# Antibody Fv variants against archaeal A-type ATP synthase subunit F

Target, subunit F: MELAVVGNGEFVTGFRLAGIKKIFEVNNGELEPTVEKILEDREVGILVMHGDDLNGLPEMLRNTISESVEPTVVTLGGSGESSNLREKIKQSVGVDLWK

Starting Fv: VH: QITLKESGPTLVKPTQTLTLTCTFSGFSINDVLIRPSWIRQPPGKALEWLALIKYDGDKYNNPSLKSRLTVTKDTSKNQVVLTMTNMDPVDTATYYCARAIILRGLDYWGQGTLVTVSS VL: DIQMTQSPSSLSTSVGDRVTITCRASQGIRRRLAWYQQKPGKAPKLLIYEASRLQSGVASRFSGSGSGTDFTFTISSLQPEDVATYFCQQYFSSPSTFGQGTKLEIK

Predicted complex (target, then binder):
């Protein structure tokens, strides 16, 4: 199971530099189709996205994301950031992606 | 209120083409997560998944029937159409349309329509 | 195609008993498994999705567990209205496939 990241260039750059293979850089209008594709990707176990991107999605998609176990969708940044998520990611990939 | 309703003929002759329409209410079939689906069930037998269509027009058909099946949608009418060619008595079944949601299976079903294939 | 094998094919038991039905996938399907109840002359009704999540409006005596290839559906205390046929379905890979069903009756 792999980790995937979706977001704009600013959000994904650190993950890309840390060697995360499944990076999905998106612009306006691309987020919903891209998230749908990732949710069906059999290799993805964790999806990381910005809390503001999640909150901006239509309600049905937000509810589907919140219920997802495989992949587990976690947020970073914004008002919806998961507790201690940055530390868990740092431990998992071996570098601090936010410095 | 979410409803799904199948419509079409209930009796067809062998070799004829079956056309069934499903009309959806209470949600849009163009939602990125929604996969209008067709399922059939011969009397007293297991369910058989036939096909689905995605918001972008991508289609997935059961390979055992793929040359006989066509699924299309009409977004303006919020309808999905199943076409099945060269009907045979073994195709006698109740045909259901249903709503698949990614990661949730088939959460709403139509009442089904029995299609009998006989001379 | 992923085959779904259900066991048992039929089951007769008493009101109040615990009922267990199993479903085995021919290859790993993660948690992409649903359970349905179907009464005669009716469309199936979704009970459980993602192996263990209870659909809204479904009684809490119904539950599911498992991942990968082996899955279990349980009715903790059988009620008269639970007489039905139960099906599992994988939605991991196209074509989606169903188990052959388990007919549940009361003695």
């Amino acid at each position: 199971m792999e980790l995937a990241v979706v977001g704009n260039g600013e959000f994904v750059t650190g993950f890309r530099l840390a060697g995360i293979k499944k990076i999905f850089e998106v612009n306006n209008g691309e987020l919903e189709p891209t998230v749908e594709k990732i949710l069906e990707d059999r290799e993805v176990g964790i999806l990381v996205m910005h809390g503001d991107d999640l909150n901006g999605l239509p309600e049905m998609l937000r509810n589907t994301i919140s219920e997802s176990v495989e992949p587990t969708v976690v947020t970073l940044g914004g008002s919806g950031e998961s507790s201690n998520l940055r530390e868990k990611i740092k431990q998992s990939v071996g570098v601090d992606l936010w410095k | 209120q979410i409803t799904l309703k199948e419509s079409g003929p209930t009796l067809v002759k062998p070799t004829q083409t079956l056309t069934l329409t499903c009309t959806f209410s209470g949600f849009s079939i163009n939602d990125v997560l929604i996969r209008p689906s067709w399922i059939r069930q011969p009397p007293g037998k297991a369910l058989e998944w036939l096909a689905l269509i995605k918001y972008d027009g991508d289609k997935y058909n059961n390979p055992s029937l793929k040359s006989r099946l066509t699924v299309t949608k009409d977004t303006s009418k919020n309808q999905v159409v199943l076409t099945m060619t060269n009907m045979d008595p073994v195709d006698t079944a109740t045909y259901y349309c249903a709503r698949a949601i990614i990661l949730r299976g088939l959460d709403y079903w139509g009442q089904g329509t029995l299609v009998t294939v006989s001379s | 195609d992923i085959q779904m094998t259900q066991s048992p094919s039929s089951l007769s038991t008493s009101v109040g008993d615990r009922v267990t039905i199993t479903c085995r996938a021919s290859q790993g399907i993660r948690r992409r498994l649903a359970w349905y109840q179907q009464k005669p002359g009716k469309a199936p009704k979704l009970l459980i999705y993602e192996a263990s999540r209870l659909q809204s409006g479904v009684a809490s005596r119904f539950s599911g567990s498992g991942s990968g290839t082996d899955f279990t559906f349980t009715i903790s205390s059988l009620q008269p209205e639970d007489v039905a046929t139960y099906f599992c379905q994988q939605y991991f890979s196209s074509p989606s496939t169903f188990g052959q069903g388990t007919k549940l009756e009361i003695k």

The site is largely helical, with an acidic stretch (E32, E36, E40), a hydrophobic patch (L39, M60, L61), and E67 leading into a loop that carries S68 and E70. Binder residues take the prefix H: or L: for the heavy or light chain, and target residues have none. Numbering is sequential along each chain. All structures and effects on binding are computed rather than measured. Each variant is made from the parent, the best design so far.

## 1. H:R35H and H:Y55V

In CDR-H1, H:R35 forms salt bridges with E36 and E40, while H:Y55 in CDR-H2 grazes P33 and E36. The predicted consequence for binding is a loss. Histidine only hydrogen-bonds to E36, and valine makes no lasting contact. The acidic pair probably favors a long, positively charged partner.

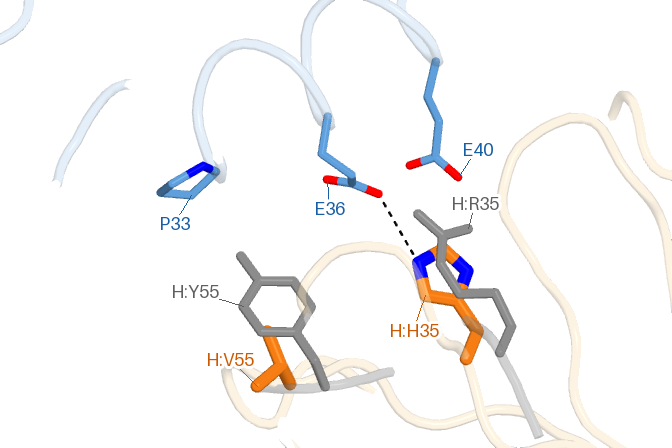
H:R35H and H:Y55V near P33, E36 and E40, with old side chains gray, new ones orange and target residues blue. These views use one predicted model apiece and draw its polar contacts as dashes; the text follows the consensus of the predictions, so the two can differ.

## 2. H:I34W and H:R35W

H:I34 brushes M60, and H:R35 pairs with E36 and E40. Predicted binding moves sharply downward. The complex cannot be modelled reliably, perhaps because two bulky rings crowd the loop while removing its positive charge.

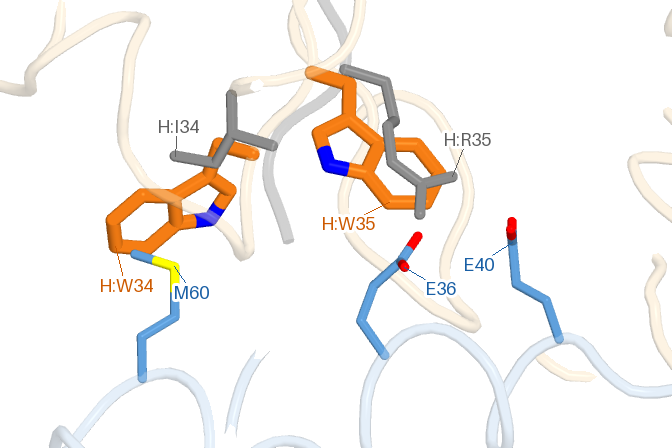
H:I34W and H:R35W laid onto the parent's pose, near E36, E40 and M60.

## 3. H:Y55R, L:R30Y and L:R32I

H:Y55 grazes P33 and E36. In CDR-L1, L:R30 touches M1, pairs with E70 and hydrogen-bonds to the backbone of R42, V44 and E70, while L:R32 also bonds to E70's backbone. The computed effect is strongly detrimental. No dependable structure emerges to show which change is responsible.

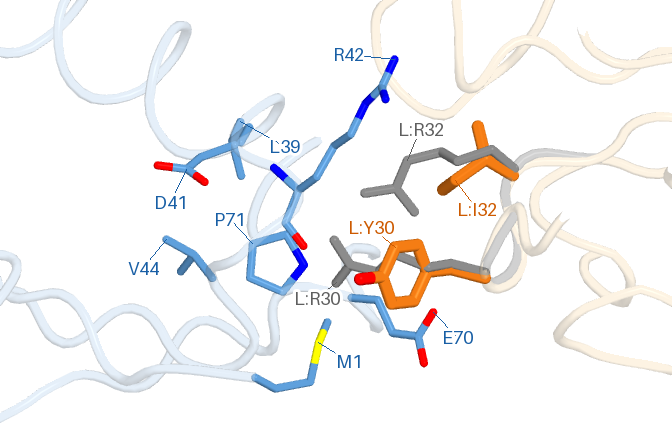
L:R30Y and L:R32I laid onto the parent's pose, near M1, R42, V44 and E70.

## 4. H:V32R and H:L33N

H:V32 rests against E32 and E36, and H:L33 against M60 and L61. Versus the parent, the variant is predicted to bind far worse. Its placement is uncertain, but polar side chains plausibly make poor cover for the hydrophobic patch.

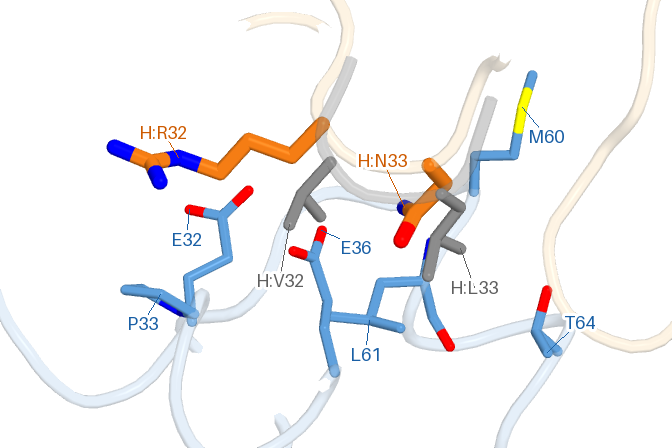
H:V32R and H:L33N near E32, E36, M60 and L61.

## 5. H:R35E and L:R30E

H:R35 pairs with E36 and E40, and L:R30 with E70. Reversing both charges is predicted to weaken binding greatly. No trustworthy pose results, and repulsion from the target's glutamates is a likely cause.

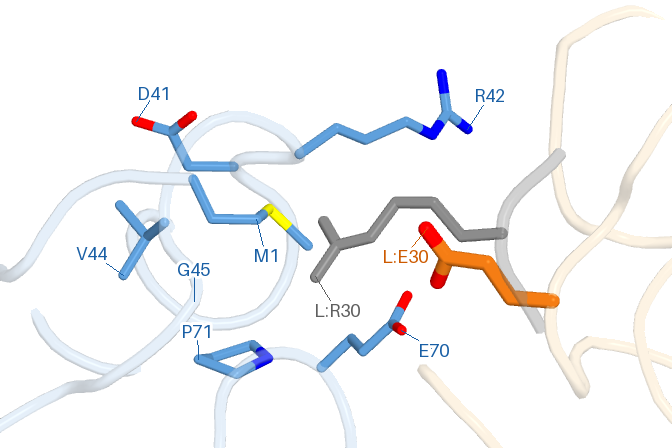
L:R30E near D41, R42 and E70.

## 6. H:D31Y and H:L103E

H:D31 skims M60, while H:L103 in CDR-H3 lies against L39, T64 and S68. After these changes, the binder is expected to hold on more tightly, and this variant becomes the parent.

Tyrosine hydrogen-bonds to E32 and covers P58 and M60, and glutamate hydrogen-bonds to S68. L:F92 gains a backbone bond to R42, while L:R30 loses its bonds to the V44 and E70 backbone. Either change could supply the gain.

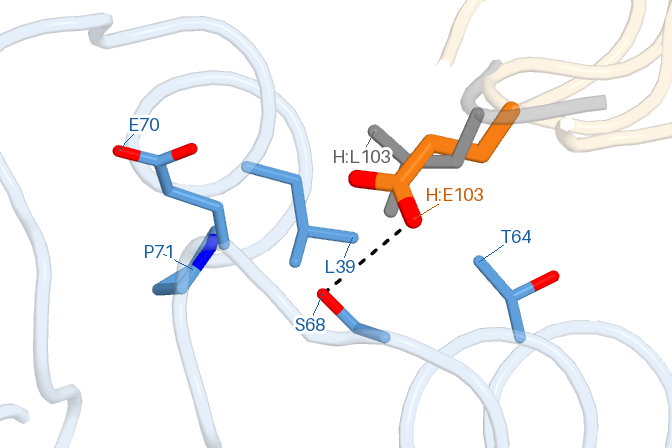
H:L103E near L39, T64 and S68.

## 7. H:I101V, L:R30Y and L:R53F

H:I101 touches M60, and L:R30 touches M1 and R42 while pairing with E70. In CDR-L2, L:R53 lies along E67 and bonds to its backbone. The modelled consequence is a large loss of binding. Without a reliable structure, the cause stays unresolved.

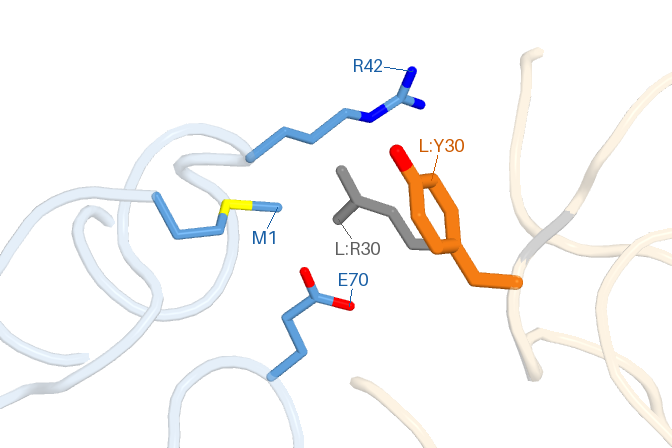
L:R30Y laid onto the parent's pose, near M1, R42 and E70.

## 8. H:Y31D and H:L33V

H:Y31, reverting here to aspartate, contacts E32, P58 and M60, and H:L33 contacts M60, L61 and T64. Predicted binding moves upward, and both changes carry forward.

Aspartate rests on M60, valine retains M60 and L61, and H:Y55 and H:I102 now meet E36. The shorter side chains may let the heavy chain settle closer. The tyrosine's extra contacts appear dispensable.

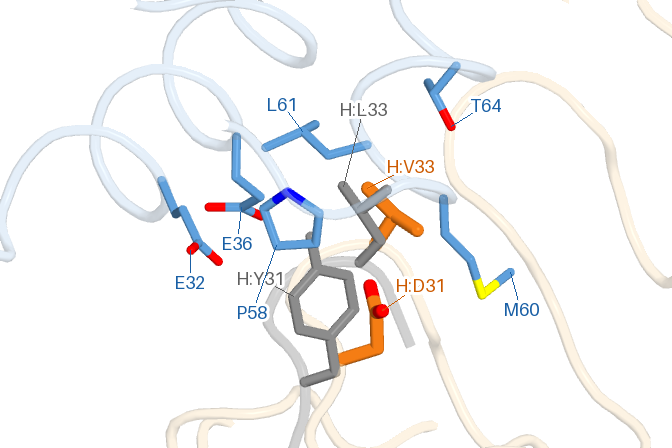
H:Y31D and H:L33V near E32, P58, M60 and L61.

## 9. H:E103Y and L:R53Y

H:E103 hydrogen-bonds to S68, and L:R53 to the backbone of E67. The predicted effect is strongly detrimental. H:Y103 touches L39 and S68 and bonds to L39's backbone, while L:Y53 touches E67 without a hydrogen bond. H:I102 trades E36 for T64. These modest exchanges do not readily explain so large a loss.

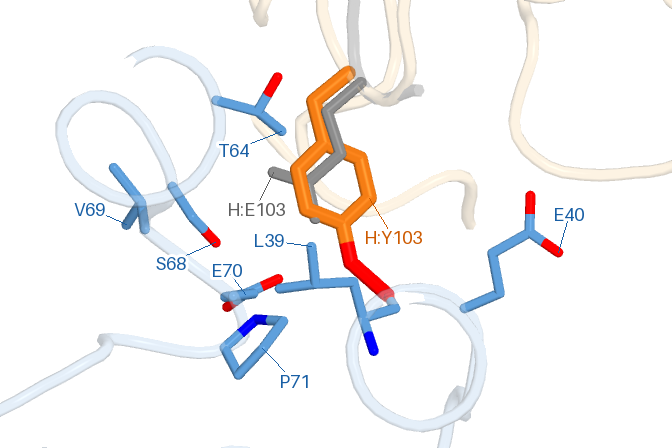
H:E103Y near L39, T64 and S68.

## 10. H:Y55N, H:R99G and H:E103A

H:Y55 sits against P33 and E36, H:R99 brushes M60, and H:E103 bonds to S68. Versus the parent, the variant is computed to bind far worse. Its position on the target is unclear. Shortening three side chains may both remove contact surface and loosen CDR-H3.

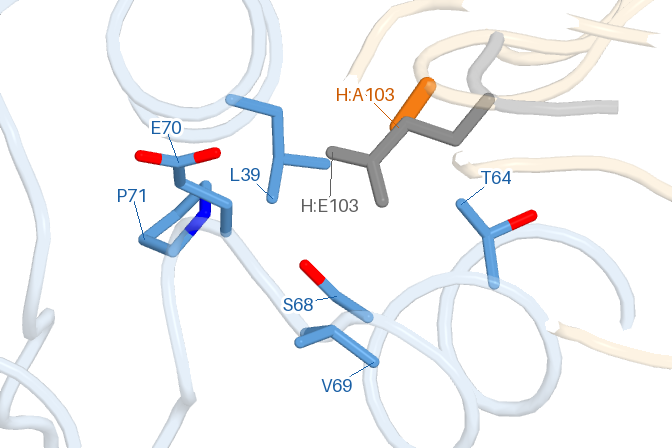
H:E103A near L39, T64 and S68.

## 11. H:Y60R and H:I102L

H:Y60 has no consistent target contact, and H:I102 touches E36 and E40. The changes are predicted to leave binding about as it is, so the parent stays. Arginine likewise finds no partner, and leucine touches L39 and E40. H:E103 gains contact with T64 but loses its bond to S68, so the exchanges may cancel.

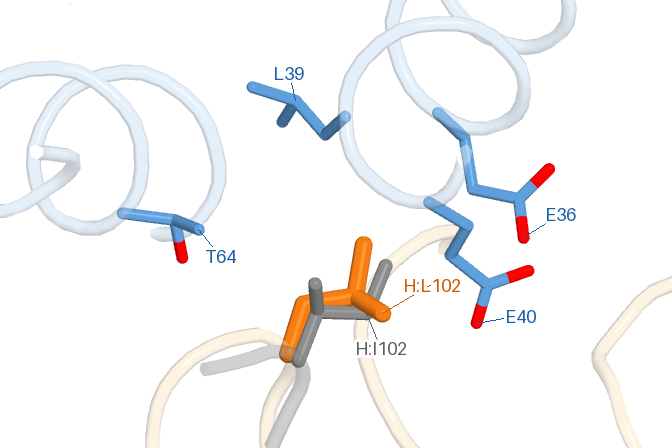
H:I102L near E36, L39, E40 and T64.

## 12. H:A100G, H:I102L and H:E103L

H:A100 makes no lasting contact, H:I102 touches E36 and E40, and H:E103 bonds to S68. After these changes, the binder is predicted to grip more tightly, giving a new parent.

H:L102 spans E36, L39, E40 and T64, and the restored H:L103 covers T64 and S68. Glycine has no steady contact but may help the loop fit. Removing a negative charge near an acidic surface could also help. Since H:I102L brings no net gain in variant 11, any benefit from it probably depends on the accompanying changes.

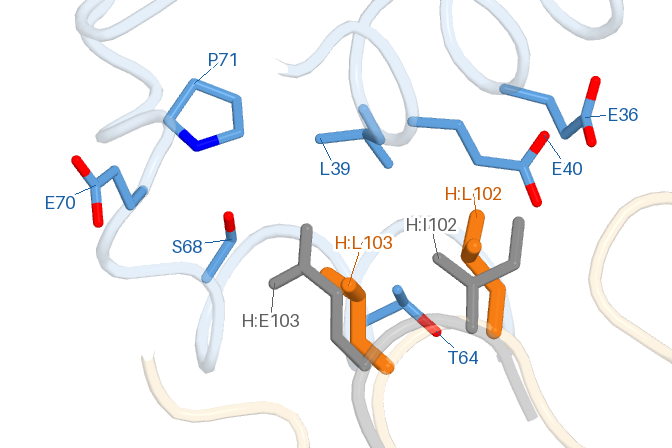
H:I102L and H:E103L near E36, L39, E40, T64 and S68.

## 13. H:I34F, H:R104Y and L:F92D

H:I34 touches M60, H:R104 forms a salt bridge with E67, and L:F92 in CDR-L3 lies against R42. The predicted consequence for binding is a loss.

Phenylalanine keeps M60, while tyrosine touches T64 and hydrogen-bonds to E67. Aspartate gains a salt bridge with R42, but L:R30 loses its bond to that residue's backbone and sits near its positive charge. This repulsion and the missing E67 salt bridge may outweigh the new pairing.

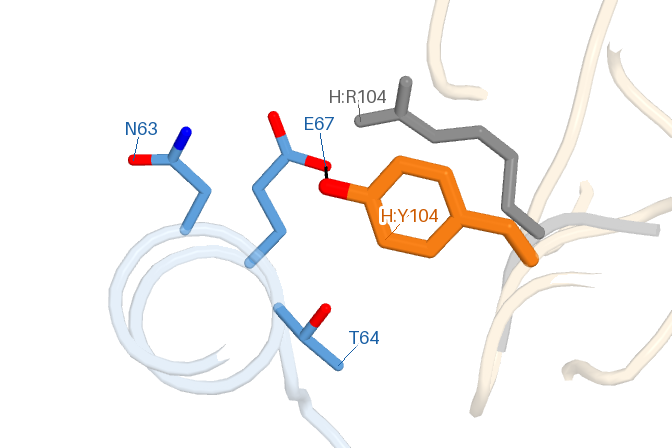
H:R104Y near N63, T64 and E67.

## 14. H:V32I and L:R30F

H:V32 touches E36 and L61, while L:R30 bonds to R42's backbone and pairs with E70. Computed binding heads steeply downward. Isoleucine adds E32 and P33, phenylalanine merely rests on M1 and E70, and the binder shifts, with H:L102 leaving E36. Extra bulk in CDR-H1 or lost polar anchoring in CDR-L1 could be responsible.

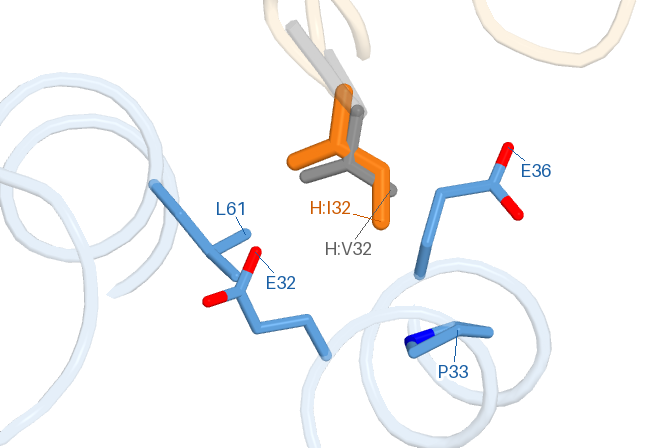
H:V32I near E32, P33, E36 and L61.

## 15. H:R99F, H:R104K and L:R53I

H:R99 grazes M60, while H:R104 and L:R53 both engage E67. The modelled effect on binding is highly unfavorable. Phenylalanine finds no stable contact, and lysine and isoleucine scarcely reach E67. Lysine keeps the charge but not the salt bridge, suggesting that arginine's reach and shape matter at H:104, though the other changes may contribute.

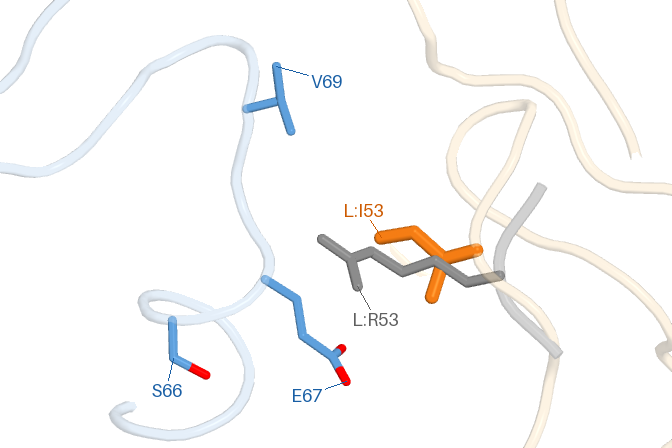
L:R53I near S66, E67 and V69.

## 16. H:Y55D, L:R30N and L:Y49W

H:Y55 touches P33 and E36, L:R30 engages R42 and E70, and the framework residue L:Y49 hydrogen-bonds to E67. Versus the parent, the variant is expected to bind far worse. No convincing pose emerges. Adding an acid near E36 while removing a positive charge near E70 plausibly spoils the charge match.

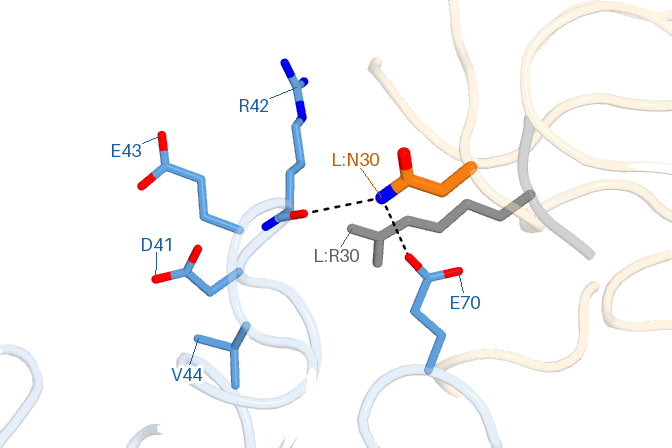
L:R30N near R42, E43 and E70.

## 17. H:L103F and L:R30Y

H:L103 covers T64 and S68, and L:R30 engages R42 and E70. The changes leave predicted binding roughly level, and the parent is retained. Phenylalanine touches L39 and S68, tyrosine rests on E70, and H:L102 loses E36. The E70 salt bridge therefore seems replaceable here, although phenylalanine may be compensating.

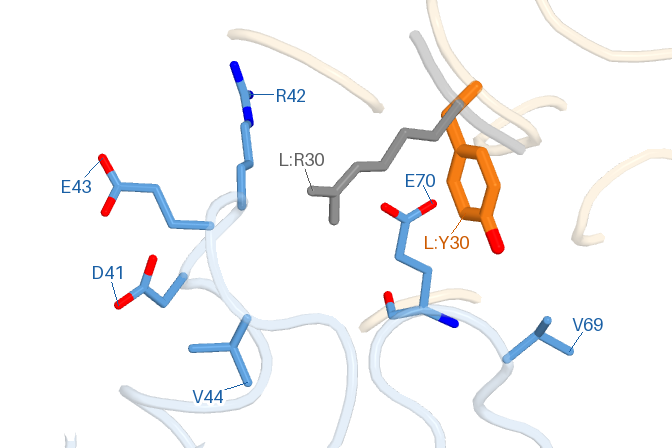
L:R30Y near R42, V69 and E70.

## 18. L:Y49N and L:R53S

L:Y49 and L:R53 both lie against E67 and hydrogen-bond to it. After these changes, the binder is predicted to hold on about as tightly as the parent, which stays. Neither new residue keeps a target contact, and H:L103 loses T64 and S68. H:R104 adds packing against E67 and may be enough to secure it.

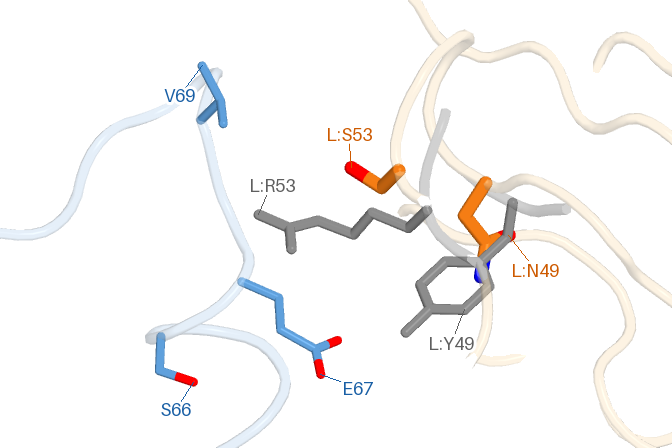
L:Y49N and L:R53S near S66, E67 and V69.

## The best design and what the target favors

Variant 12 is the best overall: VH: QITLKESGPTLVKPTQTLTLTCTFSGFSINDVVIRPSWIRQPPGKALEWLALIKYDGDKYNNPSLKSRLTVTKDTSKNQVVLTMTNMDPVDTATYYCARGILLRGLDYWGQGTLVTVSS VL: DIQMTQSPSSLSTSVGDRVTITCRASQGIRRRLAWYQQKPGKAPKLLIYEASRLQSGVASRFSGSGSGTDFTFTISSLQPEDVATYFCQQYFSSPSTFGQGTKLEIK

It differs from the start by H:L33V, H:A100G and H:I102L, and is predicted to bind far better, with a confidently modelled interface.

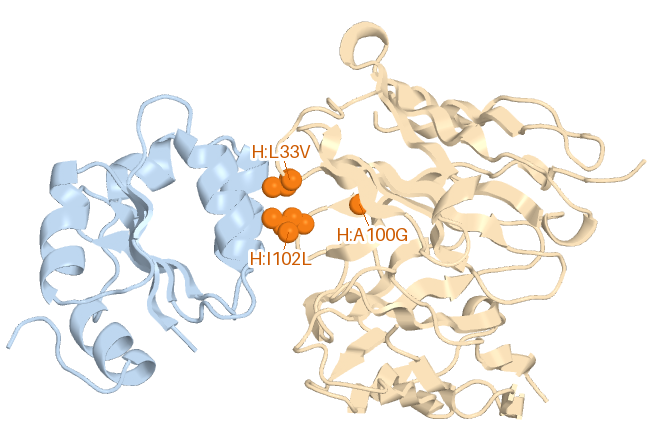
The whole final complex, with the target pale blue, the binder pale orange and side chains that differ from the start as orange spheres.

Every variant combines changes, so the roles of single positions are inferred. The predictions favor long, positive side chains facing the helical glutamates: H:R35 and H:K54 at E36 and E40, and H:R104 at E67. They also favor compact hydrophobic residues around M60 and L61, with valines at H:32 and H:33 supported by H:I34 and H:I101. In CDR-H3, the preferred combination is glycine at H:100 with leucines at H:102 and H:103, covering L39, T64 and S68.

There is some latitude at H:103, which accepts glutamate or phenylalanine in certain combinations, and L:Y49 and L:R53 can both become small and polar. Arginine remains the safer choice at L:30, where only tyrosine alongside H:L103F preserves predicted binding.

The predictions argue against acids facing the target's glutamates, giving up the H:R35 or H:R104 salt bridges, polar residues at H:32 and H:33, and added bulk at H:32 or H:34.